# Editing a minibinder against a bacterial CoA-binding domain-containing protein

The target is a CoA-binding domain-containing protein from bacteria.

Target sequence: MALDDQIHELLKTAHTIGVVGLSSKSWRPSYDVAAYLRSVGYTIVPINPQVDEVLGMKSYPDLLTAAREHPIEIVDVFRKPEFVPEIVEQAITVQAKALWLQLGVIHREAAQRAHAAGLIVVMDRCLKVEHRHWRESEERGS

Starting binder: MEKLSREELEFFVRYYARQRIEETRRYGKVSKEEVKNYVKKYLKKKGVEYDEDDIDEFIEKFFEQ

All structures here are generated by a model, and all effects on binding are predicted from them rather than measured.

## Around the target's Asp124 and Trp27

What does R18L do? In the binder's first helix, Arg18 rests against target Leu103 and holds Asp124 through a salt bridge and a backbone hydrogen bond. Computed binding goes down. The variant has no reliable placement, but leucine cannot pair with aspartate, a plausible cost.

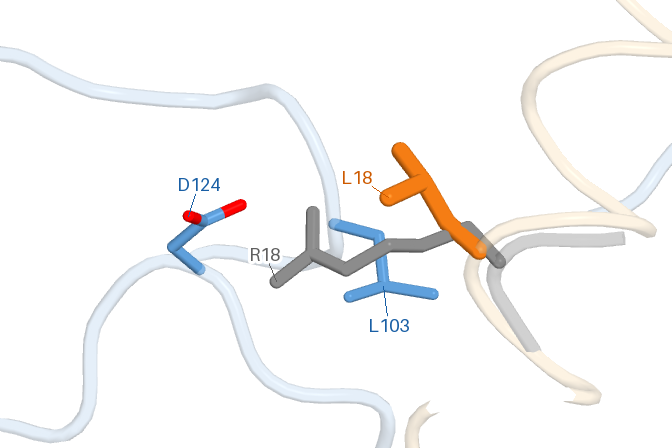
R18L beside target Leu103 and Asp124, with the old side chain gray, the new one orange and target residues blue. Dashes in these pictures mark polar contacts in a single prediction; the text goes by what most predictions agree on, which may be fewer bonds.

How does R18V fare in place of the same arginine? It is also expected to hurt. Valine still meets target Leu103 but loses Asp124, suggesting that nonpolar contact alone is not enough.

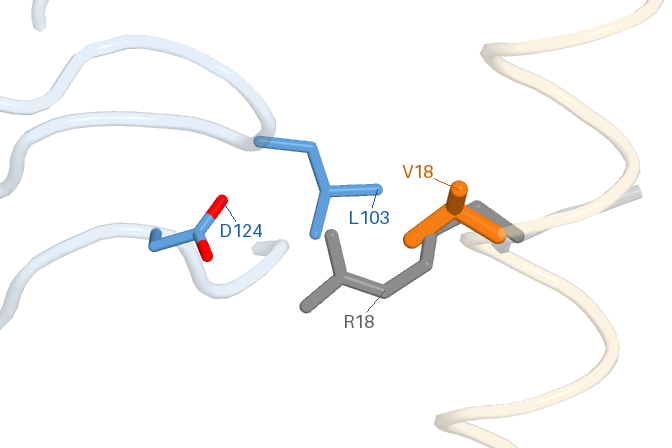
R18V beside target Leu103 and Asp124.

What about F12Q with E22R, both in the first helix? Phe12 lies across target Trp27, Arg28 and Pro29, while Glu22's backbone hydrogen-bonds to target His133. Computed binding holds about level, and neither edit is kept. Gln12 retains only Trp27. Arg22 reaches target Leu103 and Asp124, while binder Arg18 loses its bond to the Asp124 backbone, so gains and losses may cancel.

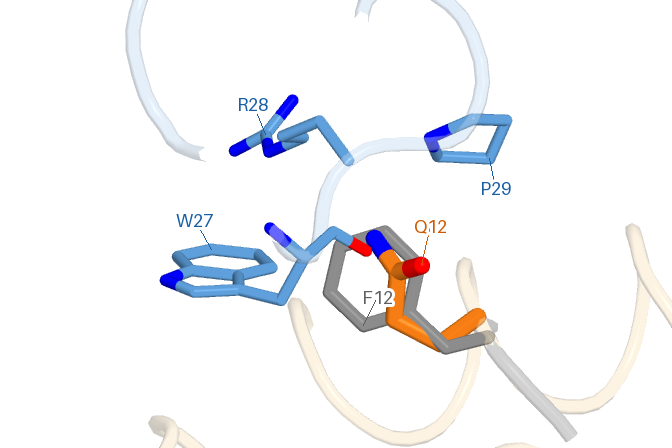
F12Q with target Trp27, Arg28 and Pro29.

Does L4F matter, where a binder loop sets Leu4 against target Trp27? The calculation sees little difference, and the start remains the running best. Phenylalanine meets the same tryptophan, apparently to no extra benefit.

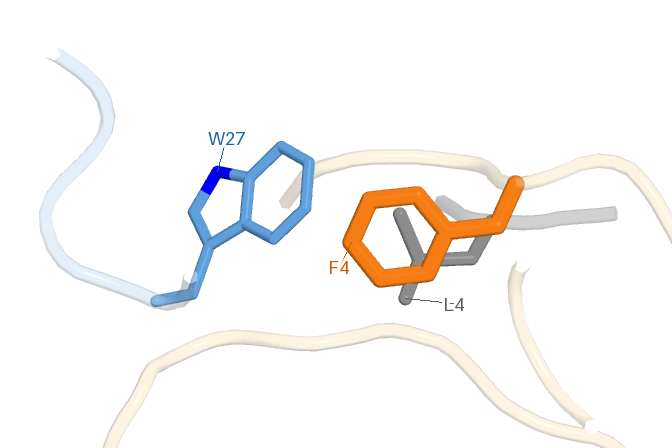
L4F next to target Trp27.

What happens with E22A, at the residue whose backbone bonds to target His133? This step is expected to help and becomes the running best. Alanine only grazes target Val129 and His133, while binder Glu8 gains contact with target Trp27, and binder Phe11 replaces Phe12 against target Pro29. Alanine's preference for helices or a shift in seating may contribute, but its own contacts do not explain the gain.

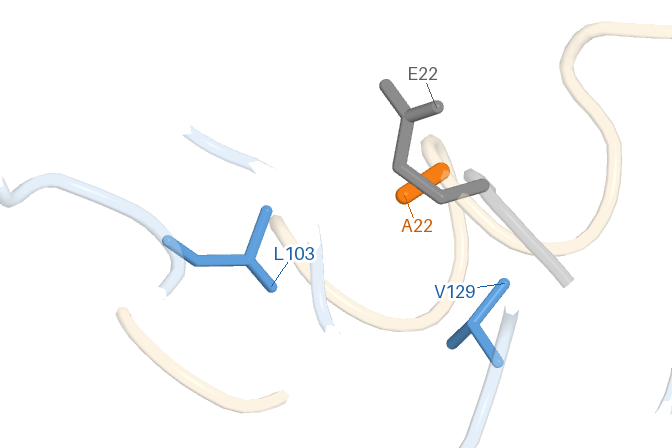
E22A near target Leu103 and Val129.

## The target's Pro29, Leu103 and Asp32

How do F11L, Y15N and V48R work together? In the first helix, Phe11 touches target Pro29 and Tyr15 spans Pro29 and Leu103; the binder's loop residue Val48 skims target Trp27. Computed binding goes down sharply. Leu11 moves to Trp27, Arg48 stays marginal, and Asn15 loses Leu103. Removing two aromatic rings probably thins the nonpolar interface, though no single edit can be blamed.

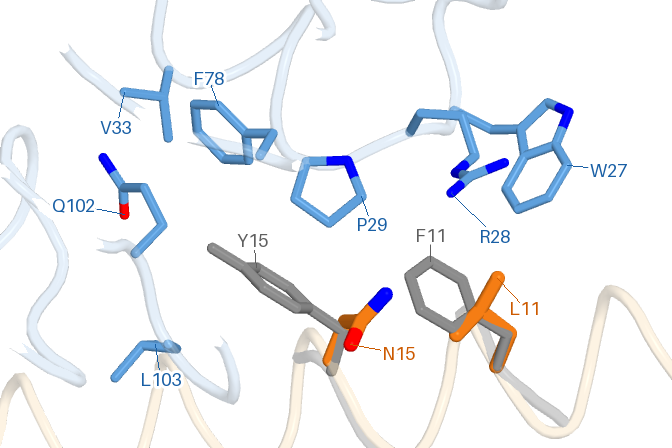
Y15N and F11L near target Trp27, Pro29, Phe78 and Leu103.

What if Y15F takes just the hydroxyl from that ring between target Pro29 and Leu103? The calculation favors it, and it joins the running best. Phe15 keeps both contacts and adds target Phe78, while binder Tyr16 gains a hydrogen bond to target Asp32. This greasy patch seems to prefer a wholly nonpolar ring.

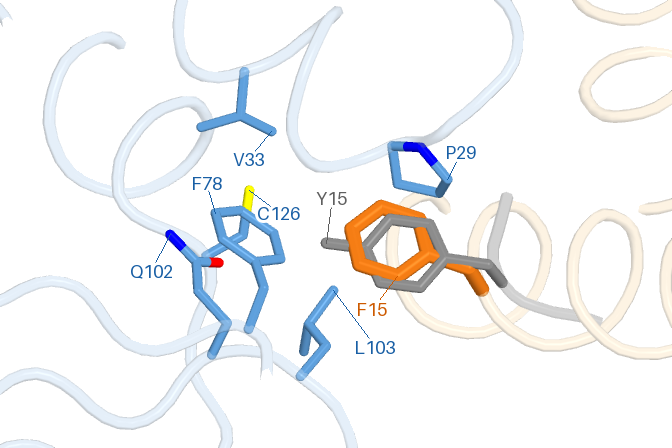
Y15F among target Pro29, Phe78 and Leu103.

What does F15L do at this contact with target Pro29, Phe78 and Leu103? It is strongly disfavored. The model cannot place the variant with confidence, but the result suggests that the ring's size and flat shape matter as well as its hydrophobicity.

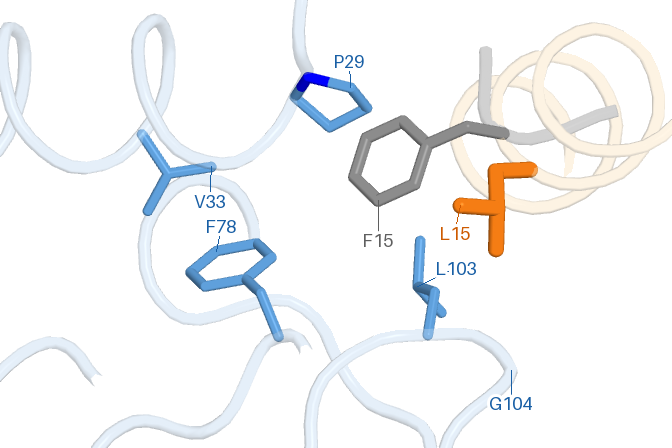
F15L among target Pro29, Phe78 and Leu103.

How about Y42W in the second helix, where Tyr42 hydrogen-bonds to target Lys128? Computed binding is essentially unchanged, so tyrosine stays. Trp42 leans on target Asp32 instead, while binder Tyr16 loses its bond to that aspartate, perhaps an even trade.

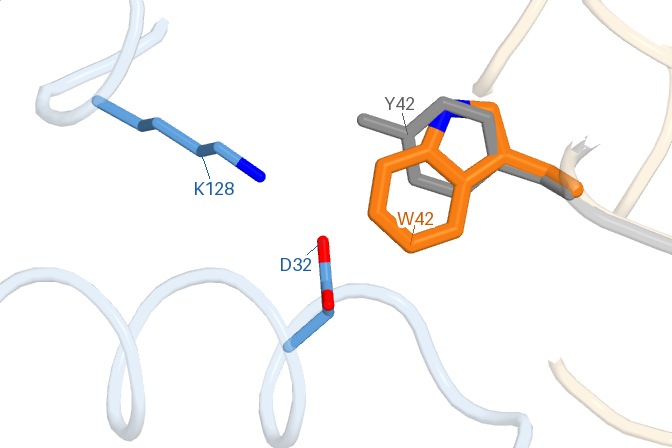
Y42W with target Asp32 and Lys128.

## The target's stretch from Asp124 to His133

What follows from R25Q? The binder's loop residue Arg25 forms a salt bridge with target Glu130 and both touches and hydrogen-bonds to His133, though it sits near the target's like-charged Arg125. The edit is expected to hurt. Glutamine finds no lasting partner, so arginine's attractions probably outweigh the repulsion.

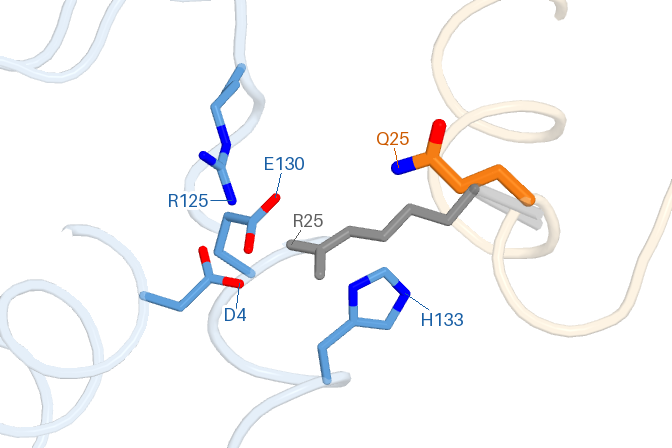
R25Q near target Arg125, Glu130 and His133.

What if R25Y replaces that arginine while E8I replaces Glu8, a first-helix contact with target Trp27? The calculation heavily disfavors the pair. Tyr25 keeps target His133 but not Glu130, and Ile8 loses touch with the target. The missing salt bridge may again matter, although either edit could contribute.

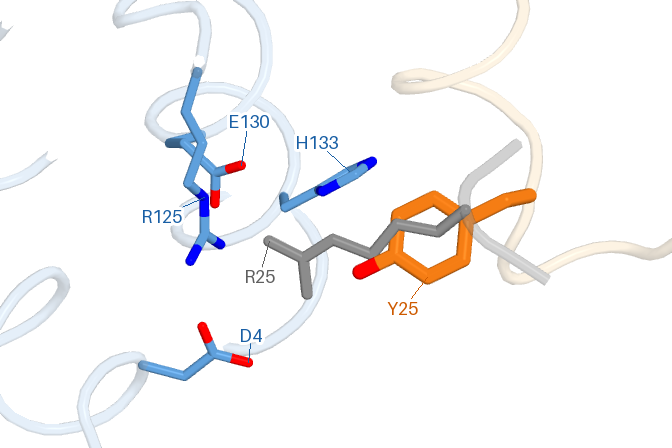
R25Y near target Arg125, Glu130 and His133.

How does R18E play out, reversing the charge that lies against target Leu103 and pairs with Asp124? Computed binding drops steeply. Glu18 hardly reaches Leu103 and the salt bridge is gone. Repulsion from Asp124 is a likely further penalty.

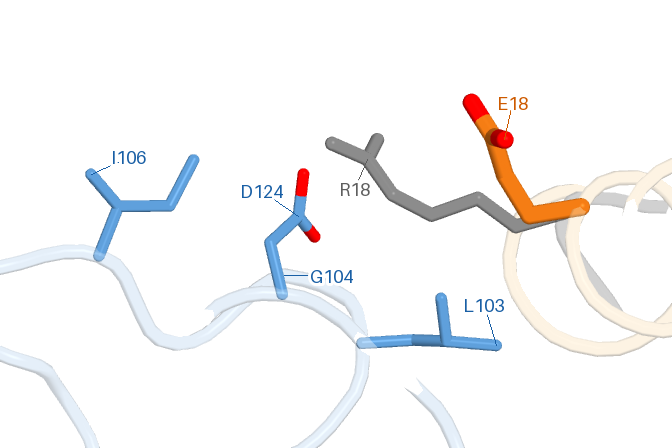
R18E with target Leu103, Gly104 and Asp124.

What comes of Q19N, which shortens a first-helix side chain resting on target Leu103 and Val129? It is expected to hurt badly. Asparagine merely brushes those two and target Cys126, suggesting that reach matters here.

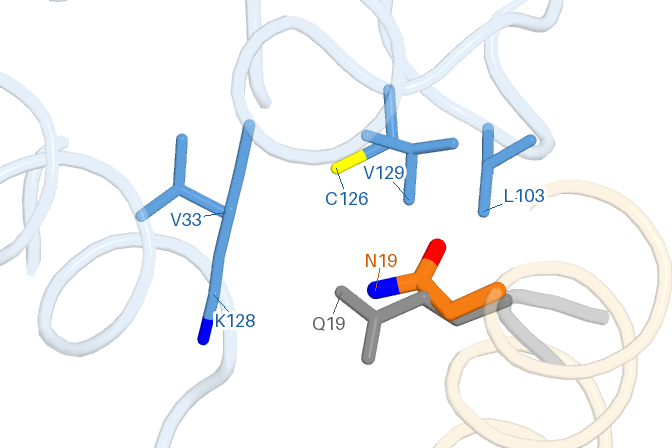
Q19N facing target Leu103, Cys126 and Val129.

And Q19L, a nonpolar replacement for the same glutamine? Computed binding goes down. Leucine sits against target Leu103, Cys126 and Val129, so its own contacts do not explain the decline. Elsewhere, binder Lys46 loses its packing against target Asp32.

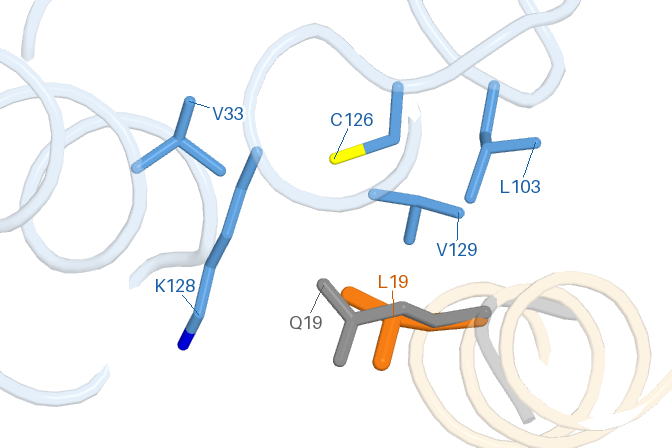
Q19L facing target Leu103, Cys126 and Val129.

What do R18K and E64L do together? Arg18 engages target Leu103 and Asp124, whereas Glu64, in the binder's third helix, has no regular partner on the target. The calculation is indifferent, and neither edit is carried forward. Lys18 preserves both contacts and Leu64 makes none, consistent with positive charge being the main need at position 18.

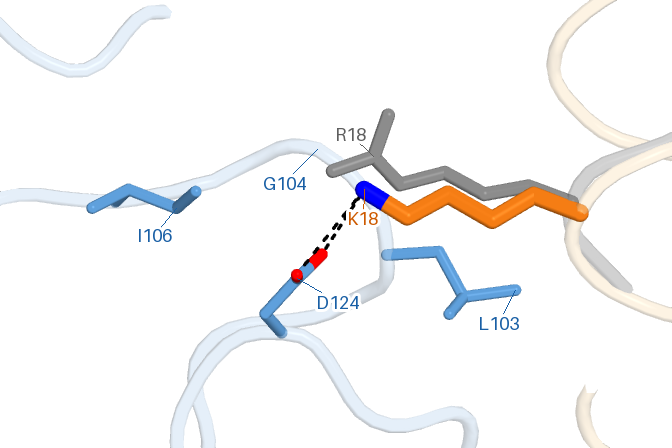
R18K with target Leu103, Gly104 and Asp124.

## Across the target's Lys128, Asp32 and Trp27

How does Q19Y fare alongside Y42R? Gln19 touches target Leu103 and Val129, and Tyr42 hydrogen-bonds to target Lys128. Computed binding goes up, and both edits enter the running best. Tyr19 covers target Leu103, Cys126, Lys128 and Val129, while Arg42 forms a salt bridge with Asp32 despite the nearby positive Lys128. The ring may fill space that smaller side chains cannot, but this step does not separate the two edits.

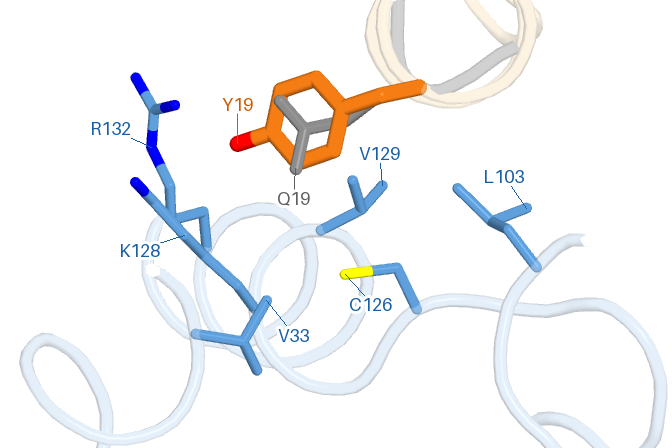
Q19Y among target Leu103, Cys126, Lys128 and Val129.

What about R18K, V30A and R42E? Arg18 contacts target Leu103, Gly104 and Asp124, the binder's loop residue Val30 has no consistent contact, and Arg42 pairs with target Asp32. The trio is favored by the calculation and becomes the running best. Lys18 keeps Leu103 and Asp124, Ala30 stays clear, and Glu42 sits near the like-charged Asp32, which hardly explains a gain. The benefit may be indirect, as binder Lys46 settles against Asp32 and binder Val48 against target Trp27.

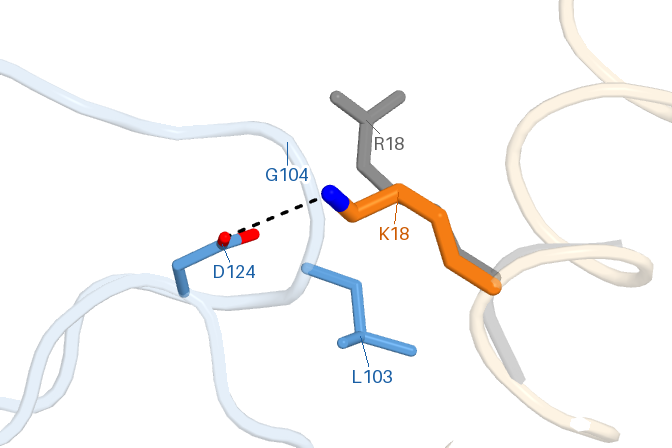
R18K beside target Leu103, Gly104 and Asp124.

What results from L4F, Y16L and R25T? Leu4 touches target Trp27, Tyr16 meets target Pro29 and bonds to Asp32, and Arg25 holds target Glu130 and His133. Together the edits are expected to hurt greatly. Phe4 keeps Trp27, but Leu16 and Thr25 both disengage. Since L4F alone is neutral in an earlier step, the other two are the likelier causes.

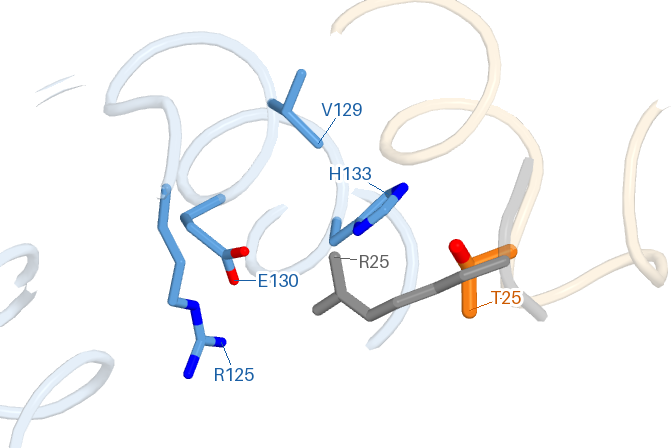
R25T near target Arg125, Val129, Glu130 and His133.

How do L4K, R25L and K46E combine? Leu4 and Arg25 have the partners just described, while second-helix Lys46 lies against target Trp27 and forms a salt bridge with Asp32. Computed binding falls a long way, and no dependable placement emerges. Removing the positive partners of two target acids is a plausible reason, though the edits cannot be judged separately.

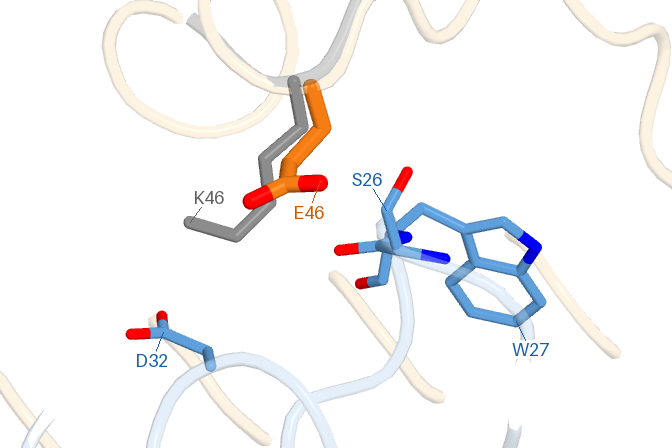
K46E, with the variant laid onto the earlier design's pose, near target Ser26, Trp27 and Asp32.

## The whole interface

The overall best design carries Y15F, R18K, Q19Y, E22A, V30A and Y42E. Its modelled interface is confident, and its computed binding is far better than that of the start.

Final binder: MEKLSREELEFFVRFYAKYRIAETRRYGKASKEEVKNYVKKELKKKGVEYDEDDIDEFIEKFFEQ

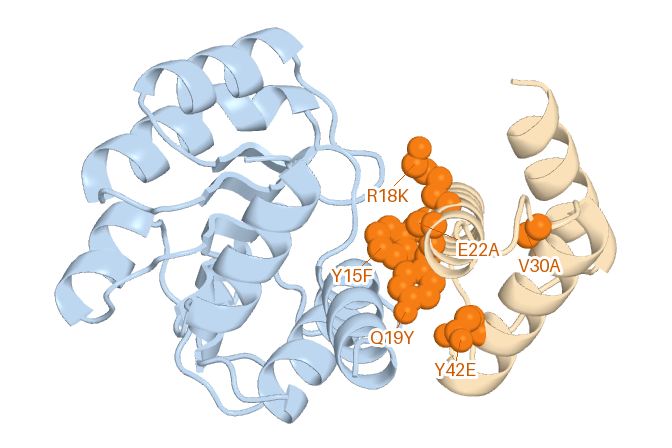
The final complex, with the target pale blue, the binder pale orange and side chains that differ from the start as orange spheres.

The predictions favor a first helix with an aromatic center: Phe15 against target Pro29, Phe78 and Leu103, flanked by binder Phe11 and Tyr16. Binder Tyr19 extends this surface to target Cys126, Lys128 and Val129. Of these rings, only Phe15 is supported by single edits. Nearby, binder Leu4, Phe12, Lys46 and Val48 help surround target Trp27.

Around that center, the calculation favors positive side chains facing the target's acids: lysine or arginine at binder position 18 for Asp124, Arg25 for Glu130 and, less certainly, Lys46 for Asp32. Alanine is preferred to glutamate at position 22, while position 42 accepts varied chemistry. The predictions argue against neutralizing or reversing those positive charges, removing the ring at position 15, or placing asparagine or leucine at position 19.